# A nanobody against a Paenibacillus LytTR-type domain

The target was an HTH LytTR-type domain-containing protein from Paenibacillus.

Target sequence: MALLSVTKDVGGKSGITNIEIGDILMLSYSKSIDRVLVHTAETIYYTIGTLTFWNEVLNNSGHNFSLVDRSNSLNLDKVVILDPTFKVAYFESNITPKSKRCIIAGYRFNEVKKSLNLINPGISIQEGY

Starting nanobody, numbered sequentially along the chain: QVQLVESGGGSVQAGGSLRLSCAASGNTDGLAIMGWFRQGPGKEREGVASIFTDDGGAYYTDSVKGRFTISQDNAKNTIYLQMNSLKPEDTAMYFCAGKFSTSHPGRGGRGGLYWGRGTQVTVSS

Modelled complex:
């Protein structure tokens, strides 16, 4: 059980909070606050650095994160639904307008889809008209 | 049921502007994402821009960044595509699409996906 030390706020006033790496759904980068946002099902946490750095750290620690565009790194093990029309990954089966989501750049989509099929064979690809 | 109706298409000279509208009507509860797609002559349909209804997060394909702007009016369940600096390569049938939450039974589309009938945009050189 691997832990990551993060903060509950941008400035670090809440101190250190330890989270399970397996609970991380995705990472995003916010230019306006210069922070990596660490997304879980419950809330968003913060750390410093770059998506590239954290992507390397997490993958070299036995996890499956993919840089799916310039601002997002996706935990491939946590994807439940992949939407091929809007190129969006979701982390739960009962999607609502407020569901956490991760946009995948168009040029990355086929590669990400192939990776998901290899490591997460239970994924649902939702196509429809 | 849900209907998506596009408007605002037409013909313009290169460098011109057009504004597309797409209104969603009927039972729009659970509408999560809307977007614009286009299909040019002899080409496959491709995504142009999309917007999430909850926070207005907007996403664009690379070829339109800086020229097109997607926006929404949630009170009217309507999205817009402001297309500036139009090029002949932008000539296509433009389609509106909307995806509803999977928790709303009876939505008609597989996975809650609905398409408009399209509006033609023609850009002459």
């Amino acid at each position: 059980m691997a832990l990551l030390s993060v903060t509950k706020d941008v400035g670090g006033k809440s101190g250190i909070t330890n989270i399970e790496i397996g609970d991380i759904l995705m990472l995003s980068y916010s230019k306006s606050i210069d922070r990596v946002l660490v997304h879980t099902a419950e809330t968003i946490y913060y750390t410093i650095g770059t998506l590239t750095f954290w992507n390397e750290v997490l993958n070299n620690s036995g996890h499956n994160f993919s840089l799916v565009d310039r601002s997002n790194s996706l935990n491939l093990d946590k994807v439940v639904i992949l939407d091929p029309t809007f190129k969006v990954a979701y982390f739960e089966s009962n999607i609502t307008p407020k569901s956490k989501r991760c946009i995948i750049a168009g040029y990355r989509f086929n590669e990400v889809k192939k990776s998901l099929n290899l490591i997460n064979p239970g994924i649902s690809i939702q196509e429809g008209y | 049921q849900v209907q998506l109706v596009e408007s605002g298409g037409g013909s313009v000279q290169a460098g011109g502007s057009l504004r597309l509208s797409c209104a969603a009507s009927g039972n729009t509860d659970g509408l999560a994402i809307m977007g614009w797609f286009r299909q040019g002559p002899g080409k496959e349909r491709e995504g142009v821009a999309s917007i999430f209804t909850d926070d207005g997060g907007a996403y664009y394909t690379d070829s339109v960044k800086g020229r097109f702007t997607i926006s929404q009016d949630n009170a009217k369940n309507t999205i817009y595509l402001q297309m500036n600096s139009l090029k002949p390569e932008d000539t296509a049938m433009y389609f509106c699409a909307g995806k509803f939450s999977t928790s709303h039974p009876g939505r008609g589309g597989r996975g809650g996906l609905y398409w408009g009938r399209g509006t033609q945009v023609t850009v002459s050189s």

All structures and outcomes here were computed rather than measured, with each mutation's effect inferred from a prediction of the complex.

## CDR2 and CDR3 at the target's loops

The first design tried D54->F in CDR2, and predicted binding to the target rose sharply. The aspartate had rested against target P97 and formed a salt bridge with R101. The phenylalanine gave up that bridge, stayed on P97 and reached target K98 as well. A proline ring and the aliphatic stem of a lysine both make good surfaces for an aromatic ring, which may have helped in this setting. This design became the parent.

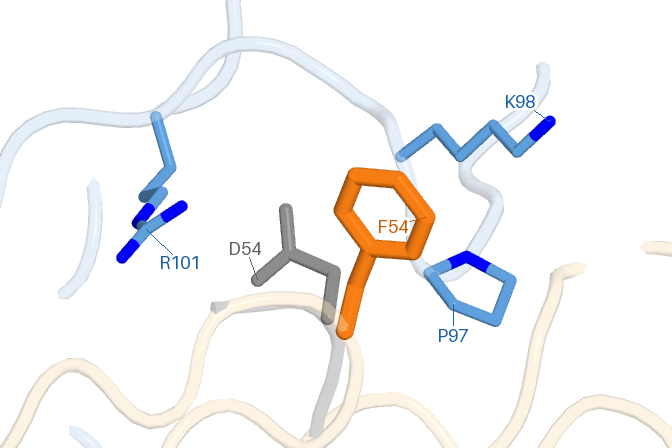
D54->F beside target P97, K98 and R101, with the old side chain in gray, the new one in orange and the target's residues in blue. The close-ups each come from a single predicted structure, whose polar contacts are dashed; some don't hold up in repeat predictions, and the text doesn't count them.

With R107->Y in CDR3, the binder appeared in the model to bind about as tightly as the parent. The arginine had no stable partner on the target, whereas the tyrosine hydrogen-bonded to target Q126. An exposed hydrogen bond often does little more than replace one to water, which could be why it made no difference. The parent was retained.

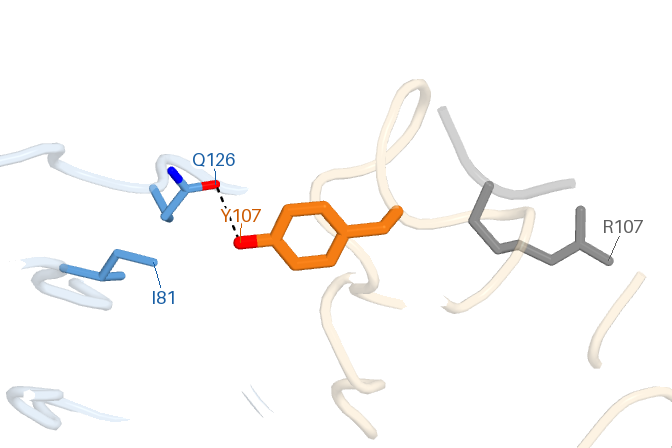
R107->Y with target I81 and Q126.

## Around target F86 and P97

The A97->V variant, at the base of CDR3, was predicted to leave the binder much less able to bind. The alanine had only grazed target F86. The valine pressed against it, while framework W115 of the binder lost its contact with target T85. I suspect there was too little room for a branched side chain, so that the new contact came at a neighbor's expense. The mutation was dropped.

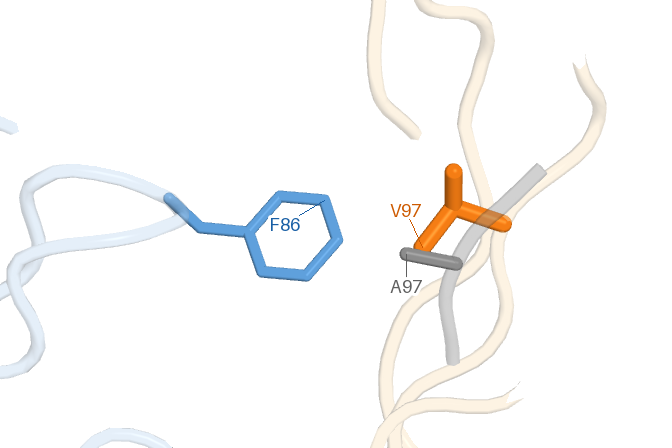
A97->V next to target F86.

Next came I33->L in CDR1, and modelled binding fell steeply. Both isomers lay against target F86, and the only other change was that binder K65 no longer sat near the like-charged target R70, which should have been harmless. The contacts do not explain this result, although the position may be sensitive to side-chain shape. The parent kept I33.

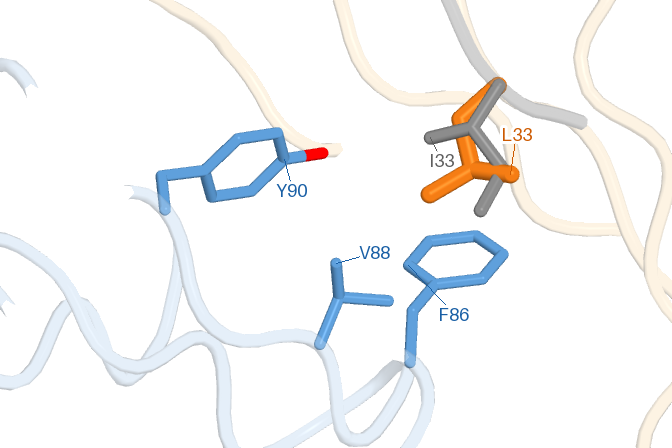
I33->L with target F86, V88 and Y90.

With A32->V, one position earlier in CDR1, the binder was predicted to bind more tightly. The alanine had reached only target P97, but the valine lay along I95, T96 and P97. In CDR3, binder R107 also came to rest on target Y129. The added methyl groups probably filled spare space against the target's loop, a modest way to bury more nonpolar surface. V32 joined F54 in the new parent.

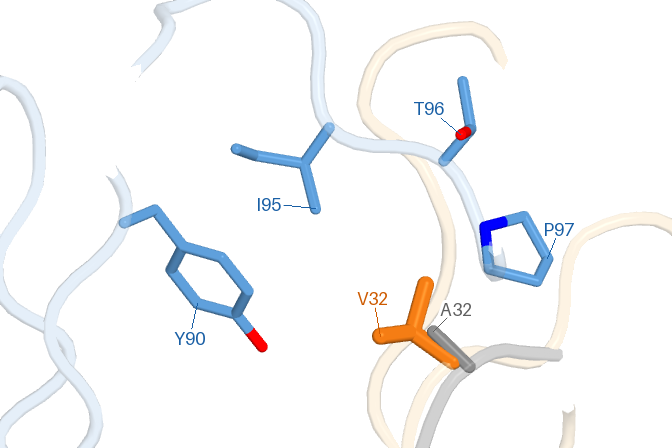
A32->V with target Y90, I95, T96 and P97.

The F54->Y variant was expected to be about as able to bind as that parent. Tyrosine covered target P97 and K98 just as phenylalanine had. Its hydroxyl found no partner on the target and presumably faced solvent, so F54 stayed.

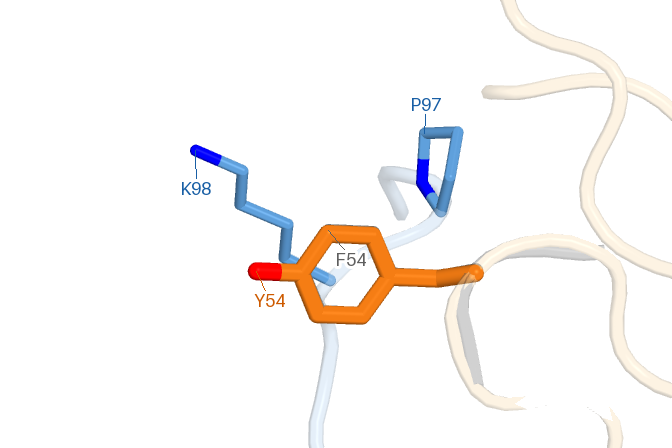
F54->Y against target P97 and K98.

## Target D83, R101 and the C-terminal tail

The next design combined Y59->I in CDR2 with K99->R, P105->R and R107->Y in CDR3, and computed binding rose. I59 took over the tyrosine's contact with target I103. R99 preserved the lysine's salt bridge to target D83 and its contact with F86, but now leaned on Q126 and hydrogen-bonded to the backbone of E127 instead of that of Q126. Position 105 had no lasting target contact before or after.

Y107 exchanged the arginine's packing and backbone hydrogen bond at target Y129 for a hydrogen bond to Q126. Binder W115 picked up Y129, while binder T102 stopped packing against target N94. Arginine's broad guanidinium group is well suited to linking a carboxylate with a nearby backbone, but no one mutation can take the credit, and R107->Y alone had been neutral earlier. All four passed into the new parent.

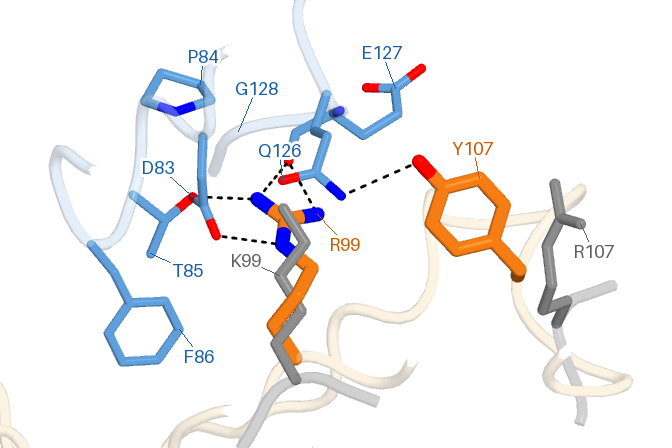
K99->R and R107->Y among target D83, F86, Q126, E127 and their neighbors.

With G35->L, F54->Y, D55->G and Y107->F together, the binder appeared far weaker in the prediction. In CDR1, G35 had only skimmed target F86, whereas L35 pushed against F86 and G128. Y54 held target P97 but not K98, G55 lost the salt bridge to R101, and F107 lacked the hydroxyl that had bonded to Q126.

The binder also shifted on the target. Its I33 and F37 left F86 and its V32 left I95, while I33 and S50 met target Y129 and F52 met Y90. The leucine may have crowded the space around F86, though the lost polar contacts could have mattered too. None of these mutations was kept.

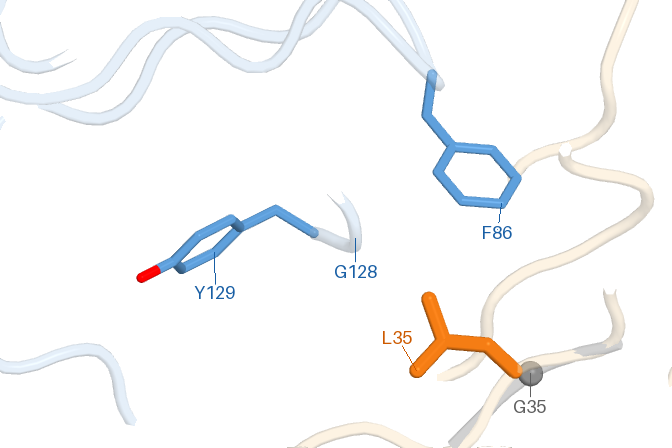
G35->L near target F86, G128 and Y129, with the old binder laid onto the new pose.

The reversion F54->D was expected to leave the binder about as able to bind as the parent. The aspartate stayed on target P97, let go of K98 and recovered its salt bridge with R101. Since the forward mutation had brought a large predicted gain, the ring's advantage seems to have depended on the rest of the binder. With the intervening mutations in place, either way of engaging this patch served. The parent kept F54.

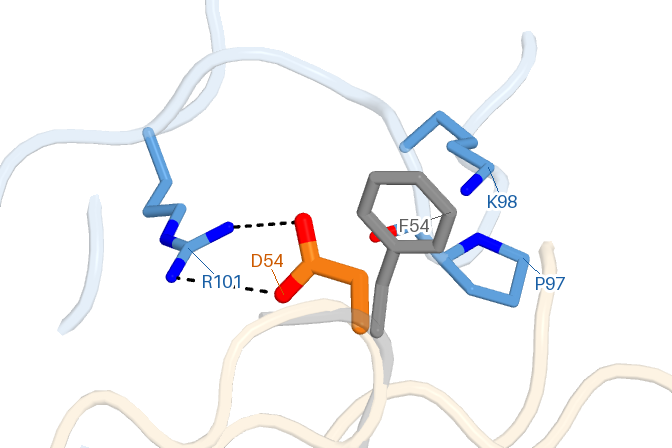
F54->D with target P97, K98 and R101.

A further design tried I33->M, F52->I, S101->Y and L113->K, and predicted binding dropped a long way. M33 kept target F86 and added V88. In CDR2, F52 had spanned target V88, R101 and I103, but the smaller isoleucine held only R101. Binder Y101 merely brushed target I95, where the serine had brushed I95 and T96. In CDR3, K113 retained the leucine's contacts with target T85 and G128, adding a salt bridge to D83 and hydrogen bonds to T85 and the Q126 backbone.

Elsewhere, binder R99 switched from packing against target Q126 to hydrogen-bonding with it, and R110 reached Y129. However, V32 lost target I95 and D55 lost its bridge to R101. The new polar contacts apparently could not offset these losses and the thinner packing at position 52, and the design was set aside.

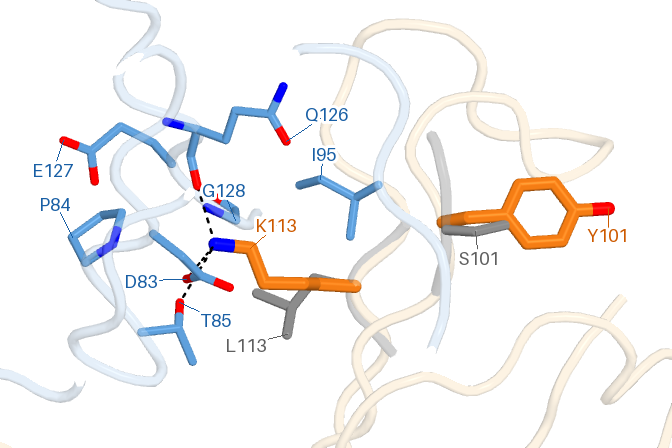
L113->K and S101->Y with target D83, T85, I95, Q126, G128 and their neighbors.

## Target T85, F86 and the I95 loop

With I33->W, the modelled binder appeared to bind much less tightly. The isoleucine had sat against target F86, but with tryptophan the complex could not be placed reliably, so there were no new contacts to interpret. An indole was plausibly too large for the site. I33 remained.

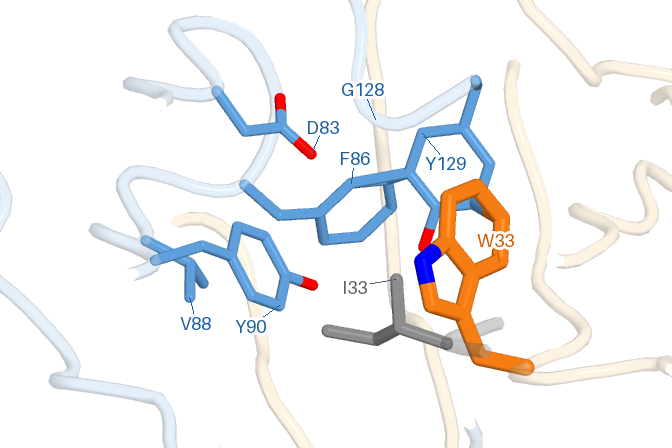
I33->W with target F86, V88, Y90 and nearby residues.

The variant carrying G30->I, F54->Y, D55->L and T102->I was predicted to be less able to bind. In CDR1, I30 stayed as marginal to target P97 as the glycine had been, and Y54 kept P97 and K98. L55 replaced the salt bridge to target R101 with nonpolar contact to K98 and R101. In CDR3, I102 preserved the backbone-to-backbone hydrogen bond with target I95, but lost the threonine's packing there and its other hydrogen bonds to N94 and the I95 backbone.

Binder V32 gained target Y90 and the G56 backbone bonded to R101, while W115 lost Y129. As F54->Y had been neutral alone, the removal of polar groups at 55 and 102 seems the likelier cause, though neither was tested separately. The parent was unchanged.

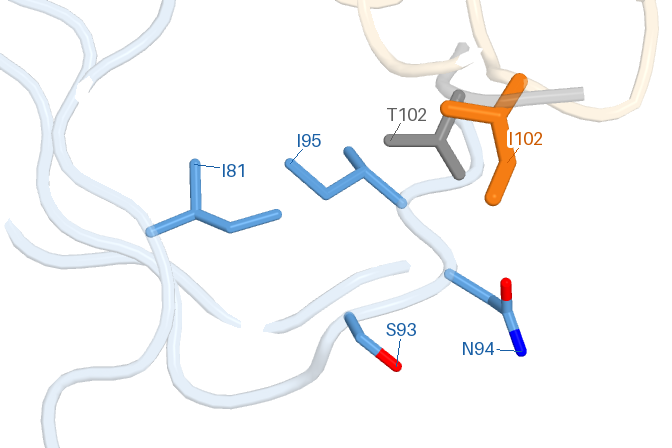
T102->I beside target I81, S93, N94 and I95.

Then L113->W was tried, and computed binding fell sharply. The leucine had fitted against target T85 and G128, whereas the tryptophan design gave no trustworthy binding arrangement. The bulky ring may have found no room between the target's T85 loop and its tail. L113 was retained.

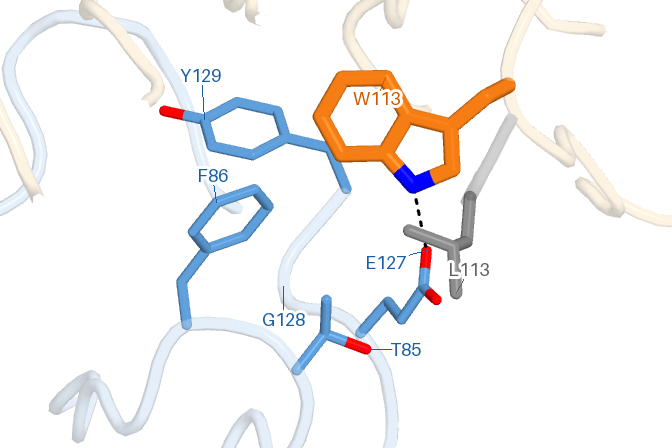
L113->W with target T85, F86, E127, G128 and Y129.

With M34->W, I59->L, S101->T and G111->S, the binder appeared just as tight in the prediction. In CDR1, W34 remained at the fringe of target F86, as the methionine had been, and L59 kept target I103. Binder T101 firmed up the serine's light contact with target I95 and T96. In CDR3, S111 settled against target E127, where the glycine had only skirted Q126 and E127.

Binder R110 also gained a salt bridge to E127, but T102 lost its backbone-to-backbone hydrogen bond with I95. Gains and losses may have cancelled, and the parent stood.

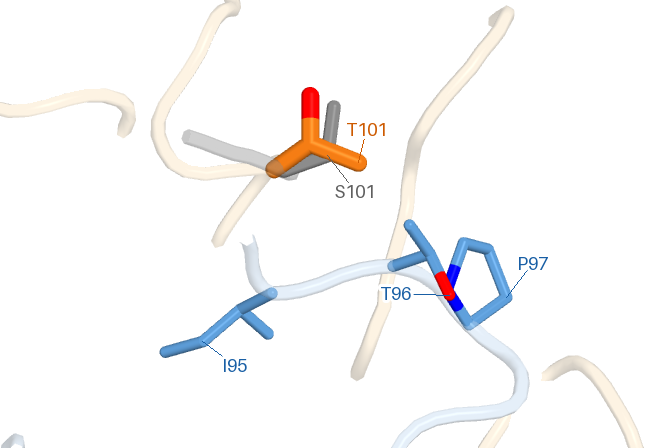
S101->T along target I95, T96 and P97.

The L31->I, G98->D, R99->L and S101->F variant was expected to be far less able to bind. I31 in CDR1 and D98 in CDR3 lost their predecessors' faint contacts with target P97 and F86, respectively. L99 touched target F86 and Y129 but gave up Q126, the D83 salt bridge and the bond to the E127 backbone. Binder F101 reached well beyond the serine, spreading over target I81, D83, Y90, I95, Q126 and Y129.

The binder moved as well. I33 went from target F86 to Y90, F52 left V88 and I103, F37 met Y129 and I59 met F86. The phenylalanine's broad contact thus came with a rearranged interface, perhaps one that left D83 poorly paired. This design was discarded.

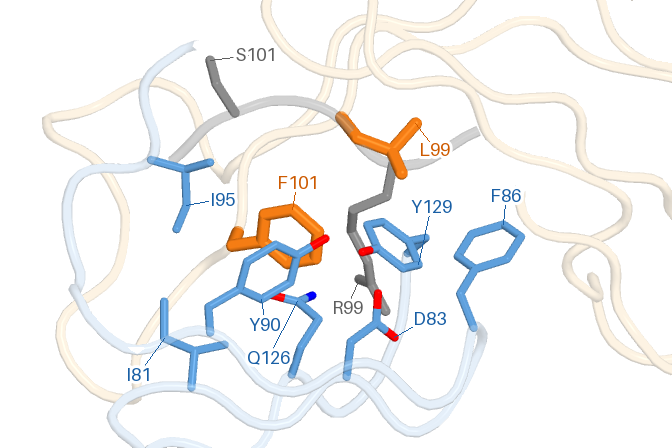
R99->L and S101->F among target I81, D83, F86, Y90, I95, Q126 and Y129.

Another design tried I33->Y, T53->V, F54->I and I59->V, and modelled binding dropped steeply. Y33 extended from target F86 to V88 and R101. In CDR2, V53 lost the threonine's slight contact with target P97, I54 kept P97 but not K98, and V59 still touched I103. Binder F52 lost target V88 and V32 lost I95. The tyrosine may have intruded on the space F52 used, which would fit the poor showing of other replacements at 33, but it was not isolated here. The parent was kept.

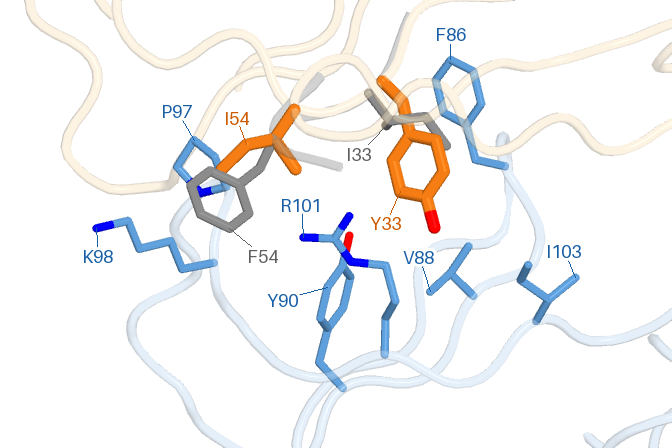
I33->Y and F54->I with target F86, V88, P97, K98, R101 and their neighbors.

## The whole interface

The best design carried A32->V, D54->F, Y59->I, K99->R, P105->R and R107->Y. It was predicted to bind far better than the starting nanobody, with a confidently modelled interface.

Its sequence: QVQLVESGGGSVQAGGSLRLSCAASGNTDGLVIMGWFRQGPGKEREGVASIFTFDGGAIYTDSVKGRFTISQDNAKNTIYLQMNSLKPEDTAMYFCAGRFSTSHRGYGGRGGLYWGRGTQVTVSS

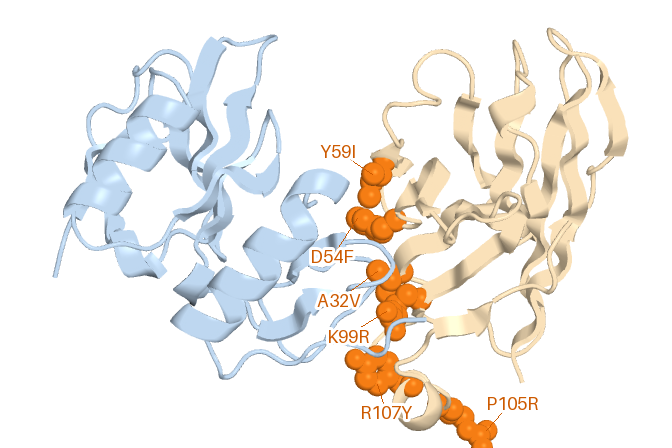
The whole final complex, with the target in pale blue, the binder in pale orange and the side chains that differ from the start as orange spheres.

The predictions favored a close nonpolar fit around target T85 and F86, supplied by binder I33, F37, S50, L113 and W115. Even leucine was a poor substitute for I33, and extra bulk at 33, 97 or 113 was best avoided, possibly also at 35. Against the target's I95 to P97 loop, valine at 32 did better than alanine. Position 54 accepted an aromatic ring on P97 and K98 or, in the later background, an aspartate paired with R101. An aromatic F52 spanned target V88, R101 and I103, with isoleucine or leucine at 59 also covering I103.

Around that core, the favored designs kept a positive side chain at 99 for target D83, an aspartate at 55 for R101, and a threonine at 102 to hydrogen-bond with N94 and I95, although the evidence for each came from combined mutations. Above all, the predictions favored small additions that preserved the existing fit over new contacts that displaced the binder from F86, V88 or I95.